User: The target is an aminoglycoside phosphotransferase domain-containing protein from an unclassified Granulicatella.

Target sequence: MNLGKYIDRRMTSLMMCNSFDKKYIDKIINIITRVNILAISEDNKKLFKKVLLHNDLKIENIIVDGENVIFLDFENSCYGPIIFDVNRILWRICKCNIYSKLWKNIVKQFHIKRTDMIIVRAFIILQCIGAINYYENLNDNDRKIYQRIYVDARYTLKKI

Starting minibinder: MLDDFIKSRIAFLLKLVKKYGDKKLKKEVSEDIEEIKKMNSKEKSKARKILKKLFKKIMDIIDK

Modelled complex:
Amino acid sequence: MNLGKYIDRRMTSLMMCNSFDKKYIDKIINIITRVNILAISEDNKKLFKKVLLHNDLKIENIIVDGENVIFLDFENSCYGPIIFDVNRILWRICKCNIYSKLWKNIVKQFHIKRTDMIIVRAFIILQCIGAINYYENLNDNDRKIYQRIYVDARYTLKKI
Amino acid sequence: MLDDFIKSRIAFLLKLVKKYGDKKLKKEVSEDIEEIKKMNSKEKSKARKILKKLFKKIMDIIDK
């Protein structure tokens, strides 16, 4: 997975989307631009480090044992920035509940510092944009299957 | 030649300049990108500083 291509594709979708007002689009662009400054300034930022991703993190593949988080079933693994695995847990499983035990355990397990939270926020936003764009390009029958993800993505973008 | 990440950030910068930039900023960006294209692999830090400066100018415009 290529970090720059991932960002650019989703920002292009946002800029072409008619369902968001200009002021909201400007806010999102400003957040992503701040993350671009960080990524340009720090060649080896830990959240951008390419690693072997699990790439299929869901509740069935996660064991929580006190403060420890253990991942199972790596058959979909690929090489890419570690933020992509972190994003899937924090948005899809934790539902951005920063007070949950699971959120706190994941932040601890991945050594996510307070200064890293703007990156986490930005990539949750990018994932939500991707989910919306995917849904809006489906036919009517497939949209019924993915409606929950679409609703969750729009809710997340309003709150984040 | 600079790496693929820096090239992709130049492409993204150009999209933002098209959307938000005035004539003065568009000229500055064009001149800075031509300077970056002349840089070798030893000048990565200089190229990164220039891009950081230009993205900060875009952020300032958006915050207005």

Model: All structures and binding outcomes here are computed predictions, and none has been measured in an experiment.

User: K19, on the binder's first helix, rests against the target's I29. Is predicted binding impaired by K19R?

Model: Not at all; it's enhanced. R19 keeps the I29 contact and adds a salt bridge to the target's D26, probably because arginine's longer, broader side chain reaches the carboxylate more easily. This variant becomes the running best.

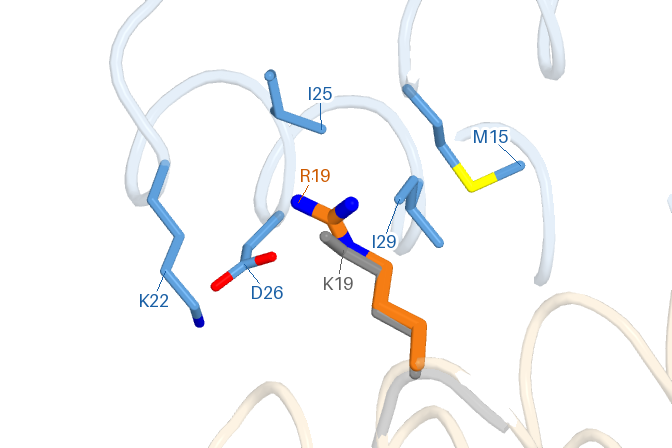
K19R near the target's D26 and I29, with the old side chain gray, the new one orange and target residues blue. Dashes in these pictures mark polar contacts in a single prediction; only those that persist from model to model count as bonds in the text.

User: K52, on the binder's third helix, lies against the target's I37 and I40. Is the K52F variant expected to bind worse?

Model: Yes, far worse. F52 touches the target's I37 and S41, and nearby contacts shift, with the binder's R48 no longer packing against I40 and its F55 leaving the target's T33. A rigid ring may disturb how this helix sits, so K52 stays.

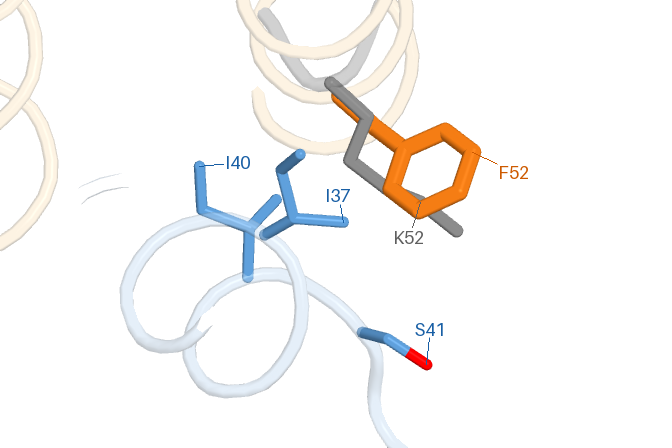
K52F beside the target's I37, I40 and S41.

User: On the same helix, F55 covers the target's T33, I37 and I40, while I62 meets the target's D26, I29 and N30. What's the predicted effect of F55Q/I62H?

Model: Negative, and strongly so. The binder can't be placed reliably, so there are no new contacts to interpret. Making both hydrophobic side chains polar plausibly undermines the packing, but neither mutation can be singled out.

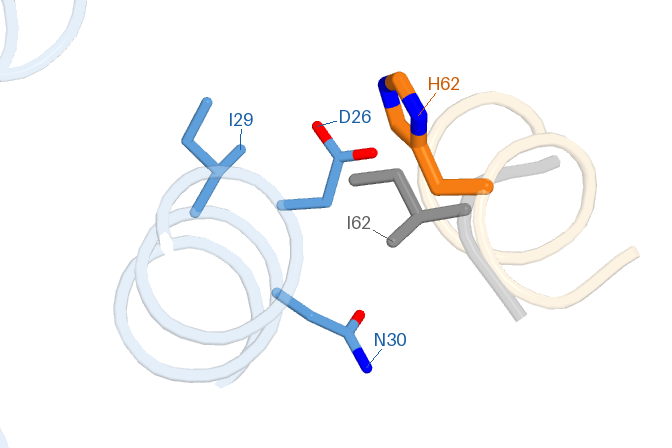
I62H, with the variant overlaid on the earlier design's pose, near the target's D26, I29 and N30.

User: On the first helix, S8 grazes the target's G4 and D8, and K15 hydrogen-bonds to the target's T12. Is modelled binding impaired by S8Y/K15V?

Model: Yes, severely, and the binder's position is again uncertain. Valine cannot make lysine's hydrogen bond and suits helices less well, while tyrosine may crowd the target. Either could be responsible, and neither is kept.

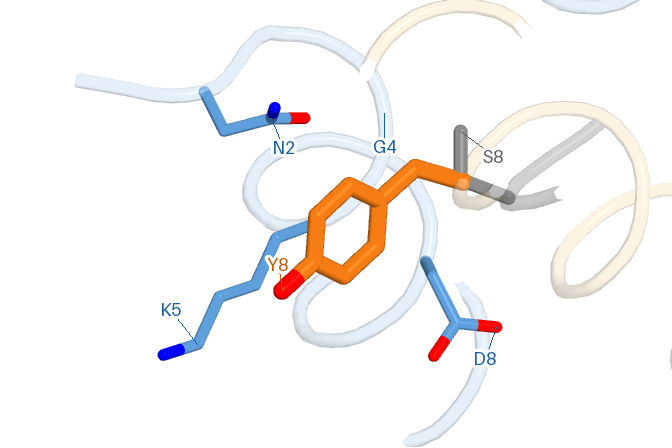
S8Y near the target's N2, G4, K5 and D8.

User: The binder's D32, on the second helix, has no stable target contact. Its R48, on the third, lies against the target's I40, hydrogen-bonds to that backbone and forms a salt bridge with E42. Is D32S/R48Y expected to bind worse?

Model: Yes, worse. S32 has no stable contact either, and Y48 still touches I40 but loses both polar interactions. Losing them together is a likely cause, though an indirect effect of D32S is possible. The running best still carries only K19R.

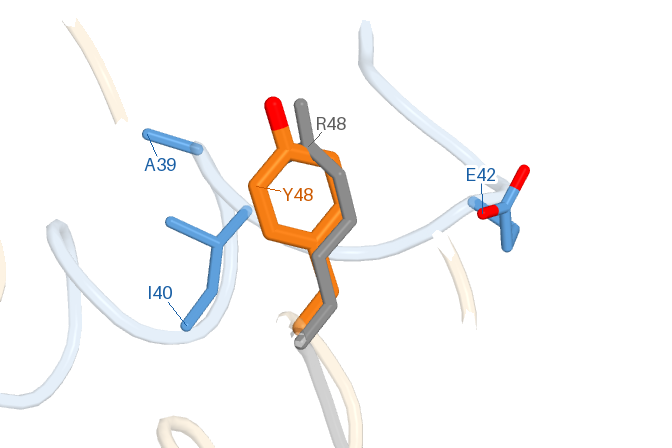
R48Y beside the target's A39, I40 and E42.

User: Next to the lightly engaged S8, the binder's R9 forms a salt bridge with the target's D8, hydrogen-bonds to its N36 and G4 backbone, and touches its I40. What's the predicted effect of S8H/R9Q?

Model: Positive. H8 settles against the target's G4 and K5. Q9 keeps the N36 hydrogen bond and I40 contact, while the binder's K15 takes over the D8 salt bridge and its F12 reaches the target's I7. The gain may come from this closer overall fit, and both mutations join the running best.

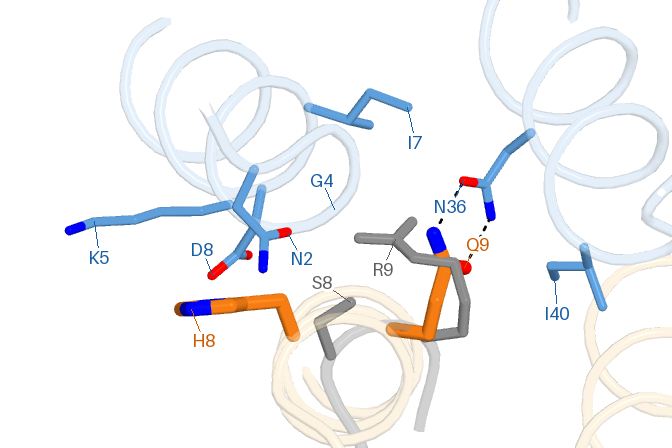
S8H and R9Q among the target's G4, K5, D8, N36 and I40.

User: The binder's R19 pairs with the target's D26 but sits near its positively charged K22. The binder's M59, on the third helix, contacts the target's N30, T33 and R34. Is predicted binding impaired by R19K/M59G?

Model: Yes, impaired. K19 loses the salt bridge, and G59 offers only a backbone hydrogen bond to R34. Undoing K19R probably costs something, and glycine both removes packing and tends to loosen helices. R19 and M59 stay.

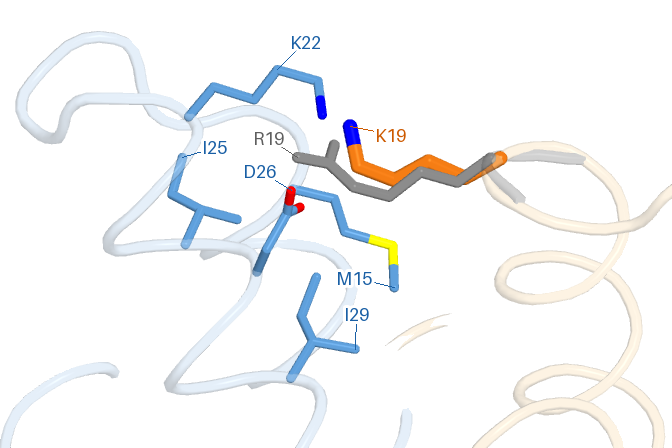
R19K near the target's K22, D26 and I29.

User: D63, near the binder's C-terminus, hydrogen-bonds to the target's N30 and forms a salt bridge with its R34. Is the D63E variant expected to bind worse?

Model: No, about equally. E63 keeps the salt bridge and touches N30 without the hydrogen bond, so preserving the charge may be enough. The running best is unchanged.

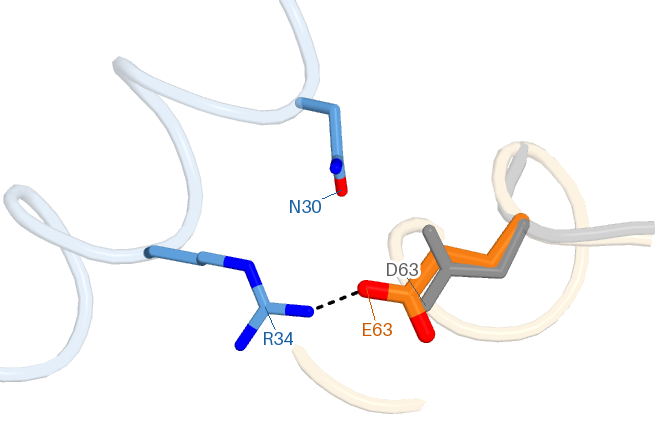
D63E beside the target's N30 and R34.

User: With the binder's M59 lying against the target's N30, T33 and R34, what's the predicted effect of M59L?

Model: Positive. L59 holds those contacts and also reaches the target's I37. Leucine is branched, less flexible than methionine and comfortable in a helix, so it probably fills this spot more snugly. M59L is carried forward with K19R and S8H/R9Q.

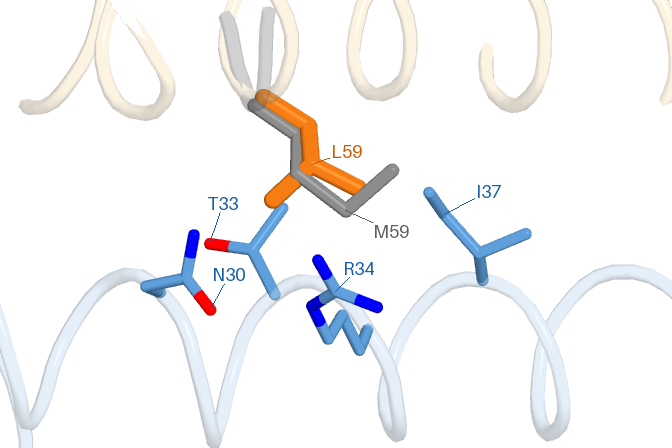
M59L against the target's N30, T33, R34 and I37.

User: The binder's F5, on the first helix, touches the target's G4 and I40, and its F55 spans the target's T33, I37 and I40. Is modelled binding impaired by F5R/F55L?

Model: No, it's preserved. R5 forms a salt bridge with the target's E42, though close to its like-charged K50, and L55 keeps T33 and I37. The binder's F12 gains contacts while its L16 loses some. These changes may cancel out, and the pair isn't adopted.

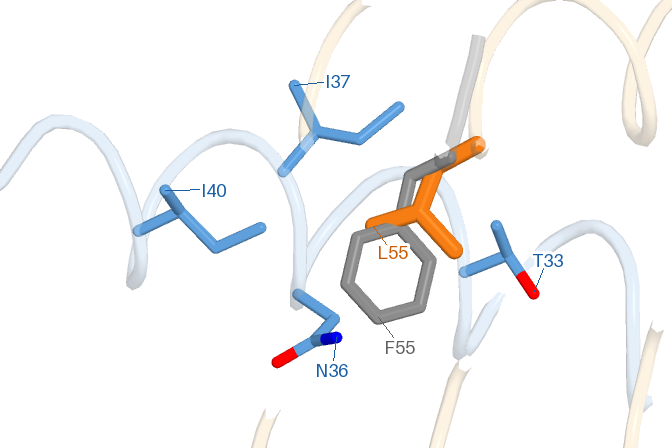
F55L near the target's T33, N36, I37 and I40.

User: Is F5M, which replaces that same ring against the target's G4 and I40, expected to bind worse?

Model: No, about equally. M5 touches the target's L3, G4 and A39, while the binder's R48 loses its hydrogen bond to the I40 backbone. One nonpolar side chain seems to substitute for another without a net gain, so F5 remains.

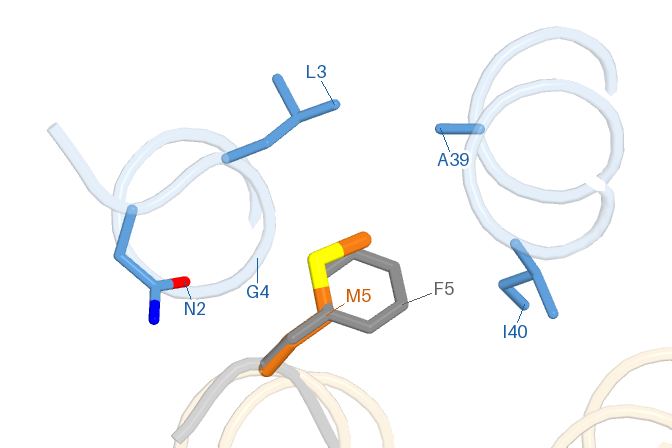
F5M among the target's L3, G4, A39 and I40.

User: The binder's F12, on the first helix, nestles among the target's I7, D8, M11 and N36, and its R48 engages the target's I40 and E42. What's the predicted effect of F12H/R48N?

Model: Neutral. H12 retains only D8 and M11, and N48 loses E42 but keeps the I40 contact and backbone hydrogen bond. The E42 salt bridge therefore looks dispensable in this setting. Neither mutation is carried forward.

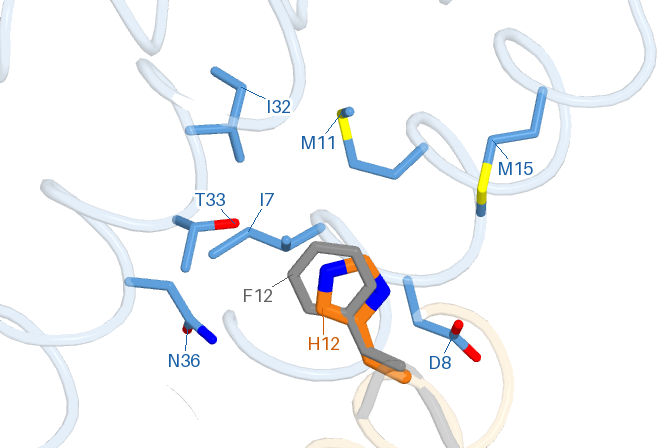
F12H near the target's I7, D8, M11 and N36.

User: Is predicted binding impaired by F5I/F12H, which replaces both the ring on the target's G4 and I40 and the ring beside its I7 and M11?

Model: Yes, greatly. I5 only skims the target, H12 again holds just the target's D8 and M11, and the binder's Q9 and R48 lose their hydrogen bonds to the target's N36 and I40. Each position tolerates change in other variants, so losing both rings may be the problem, although F5I alone could also be at fault.

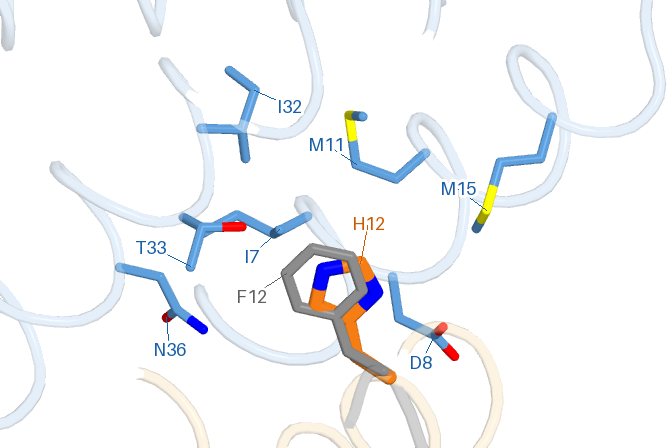
F12H, from F5I/F12H, near the target's I7, D8, M11 and N36.

User: The binder's H8 leans on the target's G4 and K5. Is the H8E variant expected to bind worse?

Model: No, about equally. E8 keeps those contacts and hydrogen-bonds to the target's N2 and K5 backbone. Such bonds may gain little over bonds to water. H8 stays in the running best.

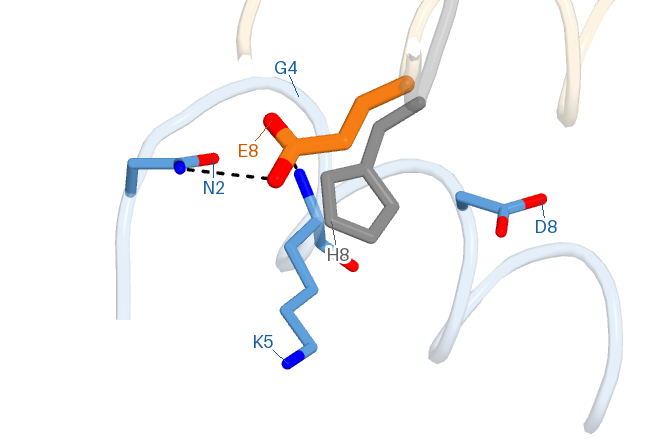
H8E beside the target's N2, G4 and K5.

User: What's the predicted effect of F12Y, at the ring that contacts the target's I7, D8, M11 and N36?

Model: Neutral. Y12 preserves that packing and adds a hydrogen bond to the target's T33, which perhaps only repays the cost of taking the hydroxyl out of water. F12 is retained.

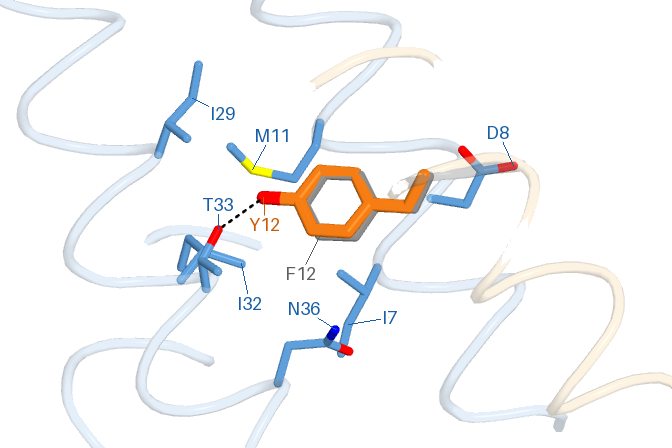
F12Y among the target's I7, D8, M11, T33 and N36.

User: D4, early in the binder's first helix, just brushes the target's N2. Is modelled binding impaired by D4Q?

Model: No, it's preserved. Q4 makes the same glancing contact, so the charge at this peripheral position probably matters little. The mutation isn't kept.

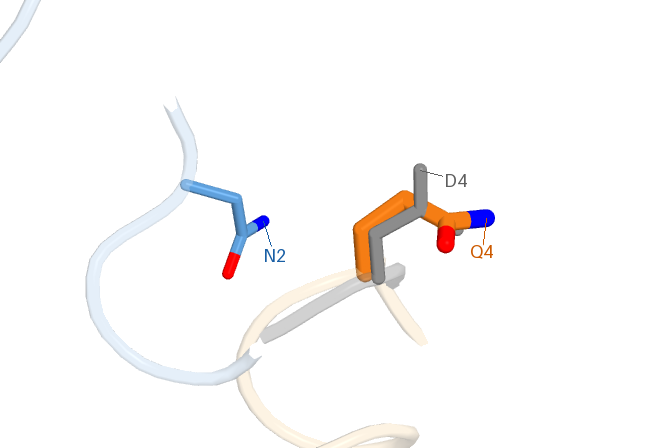
D4Q near the target's N2.

User: The binder's F5 and F55 both touch the target's I40, from different helices. Is the F5D/F55L variant expected to bind worse?

Model: No, about equally. D5 hydrogen-bonds to the target's N2, and L55 holds its T33 and I37. As with F5R/F55L, the binder's F12 gains the target's I32 and T33 while the binder's L16 loses the target's M15 and I29. This looks like an even trade, and the running best stands.

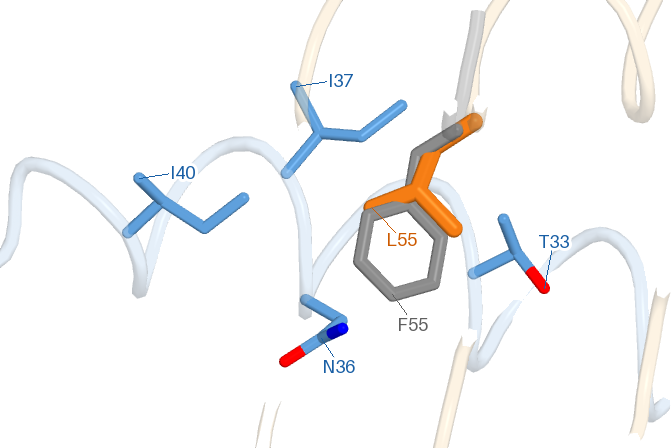
F55L, from F5D/F55L, near the target's T33, I37 and I40.

User: What's the predicted effect of F5D alone, removing only the ring against the target's G4 and I40?

Model: Neutral. D5 hydrogen-bonds to the G4 backbone and the binder's D4 to the target's N2, while the binder's R48 loses its bond to the I40 backbone. The new polar contacts may offset the lost packing. F5 stays.

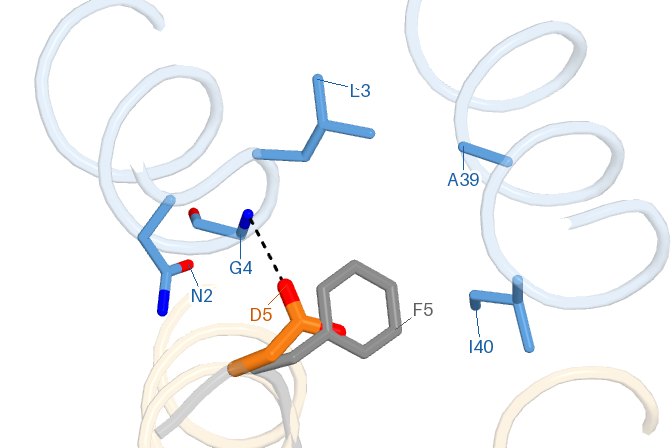
F5D among the target's N2, G4, A39 and I40.

User: L51, on the binder's third helix, makes only marginal contact with the target's I40. Is predicted binding impaired by L51I?

Model: No, it's preserved. I51 is just as marginal, so the change in branching probably has little to act on. L51 is retained.

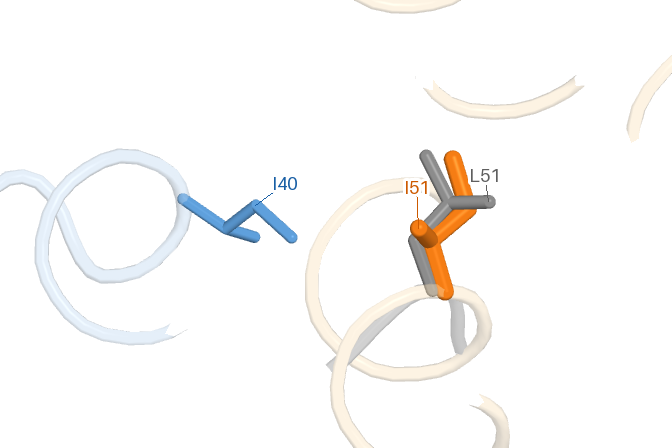
L51I near the target's I40.

User: Which design is best overall, and what does this target want from a binder?

Model: The best carries S8H/R9Q/K19R/M59L. It is predicted to bind far better than the starting design, with a confidently modelled interface.

Final sequence: MLDDFIKHQIAFLLKLVKRYGDKKLKKEVSEDIEEIKKMNSKEKSKARKILKKLFKKILDIIDK

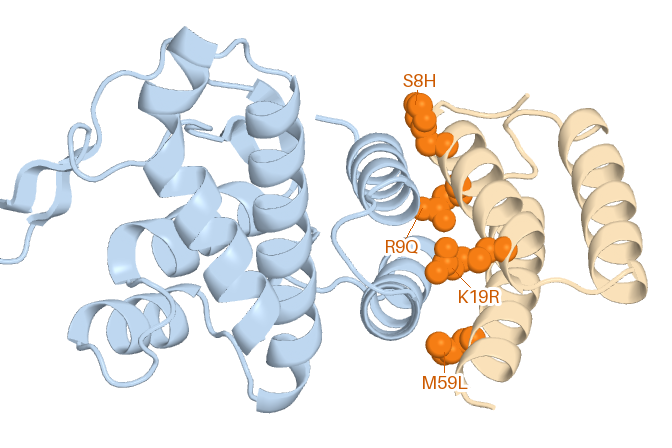
The final complex, with the target pale blue, the binder pale orange and side chains that differ from the start as orange spheres.

The predictions favor hydrophobic side chains on the binder's third helix facing the target's T33, I37 and I40. Leucine does better than methionine at binder position 59, and position 55 takes phenylalanine or, in the pairs tried, leucine.

Around that patch, they favor well-matched polar groups: R19 for the target's D26, K15 for its D8 and T12, and an acid at binder position 63 for its R34. H8 and Q9 are favored as a pair, meeting the target's G4, K5 and N36. Binder position 12 suits phenylalanine or tyrosine against the target's I7 and M11, and position 48 appears to suit arginine or asparagine beside its I40. Binder positions 4 and 51 tolerate the mutations tried, and position 5 accepts quite different side chains.

The predictions argue against phenylalanine at binder position 52. They also disfavor F55Q/I62H, S8Y/K15V, D32S/R48Y, R19K/M59G and F5I/F12H, each judged as a pair. An extra hydrogen bond does not by itself promise better predicted binding; the gains come with a new salt bridge or fuller packing.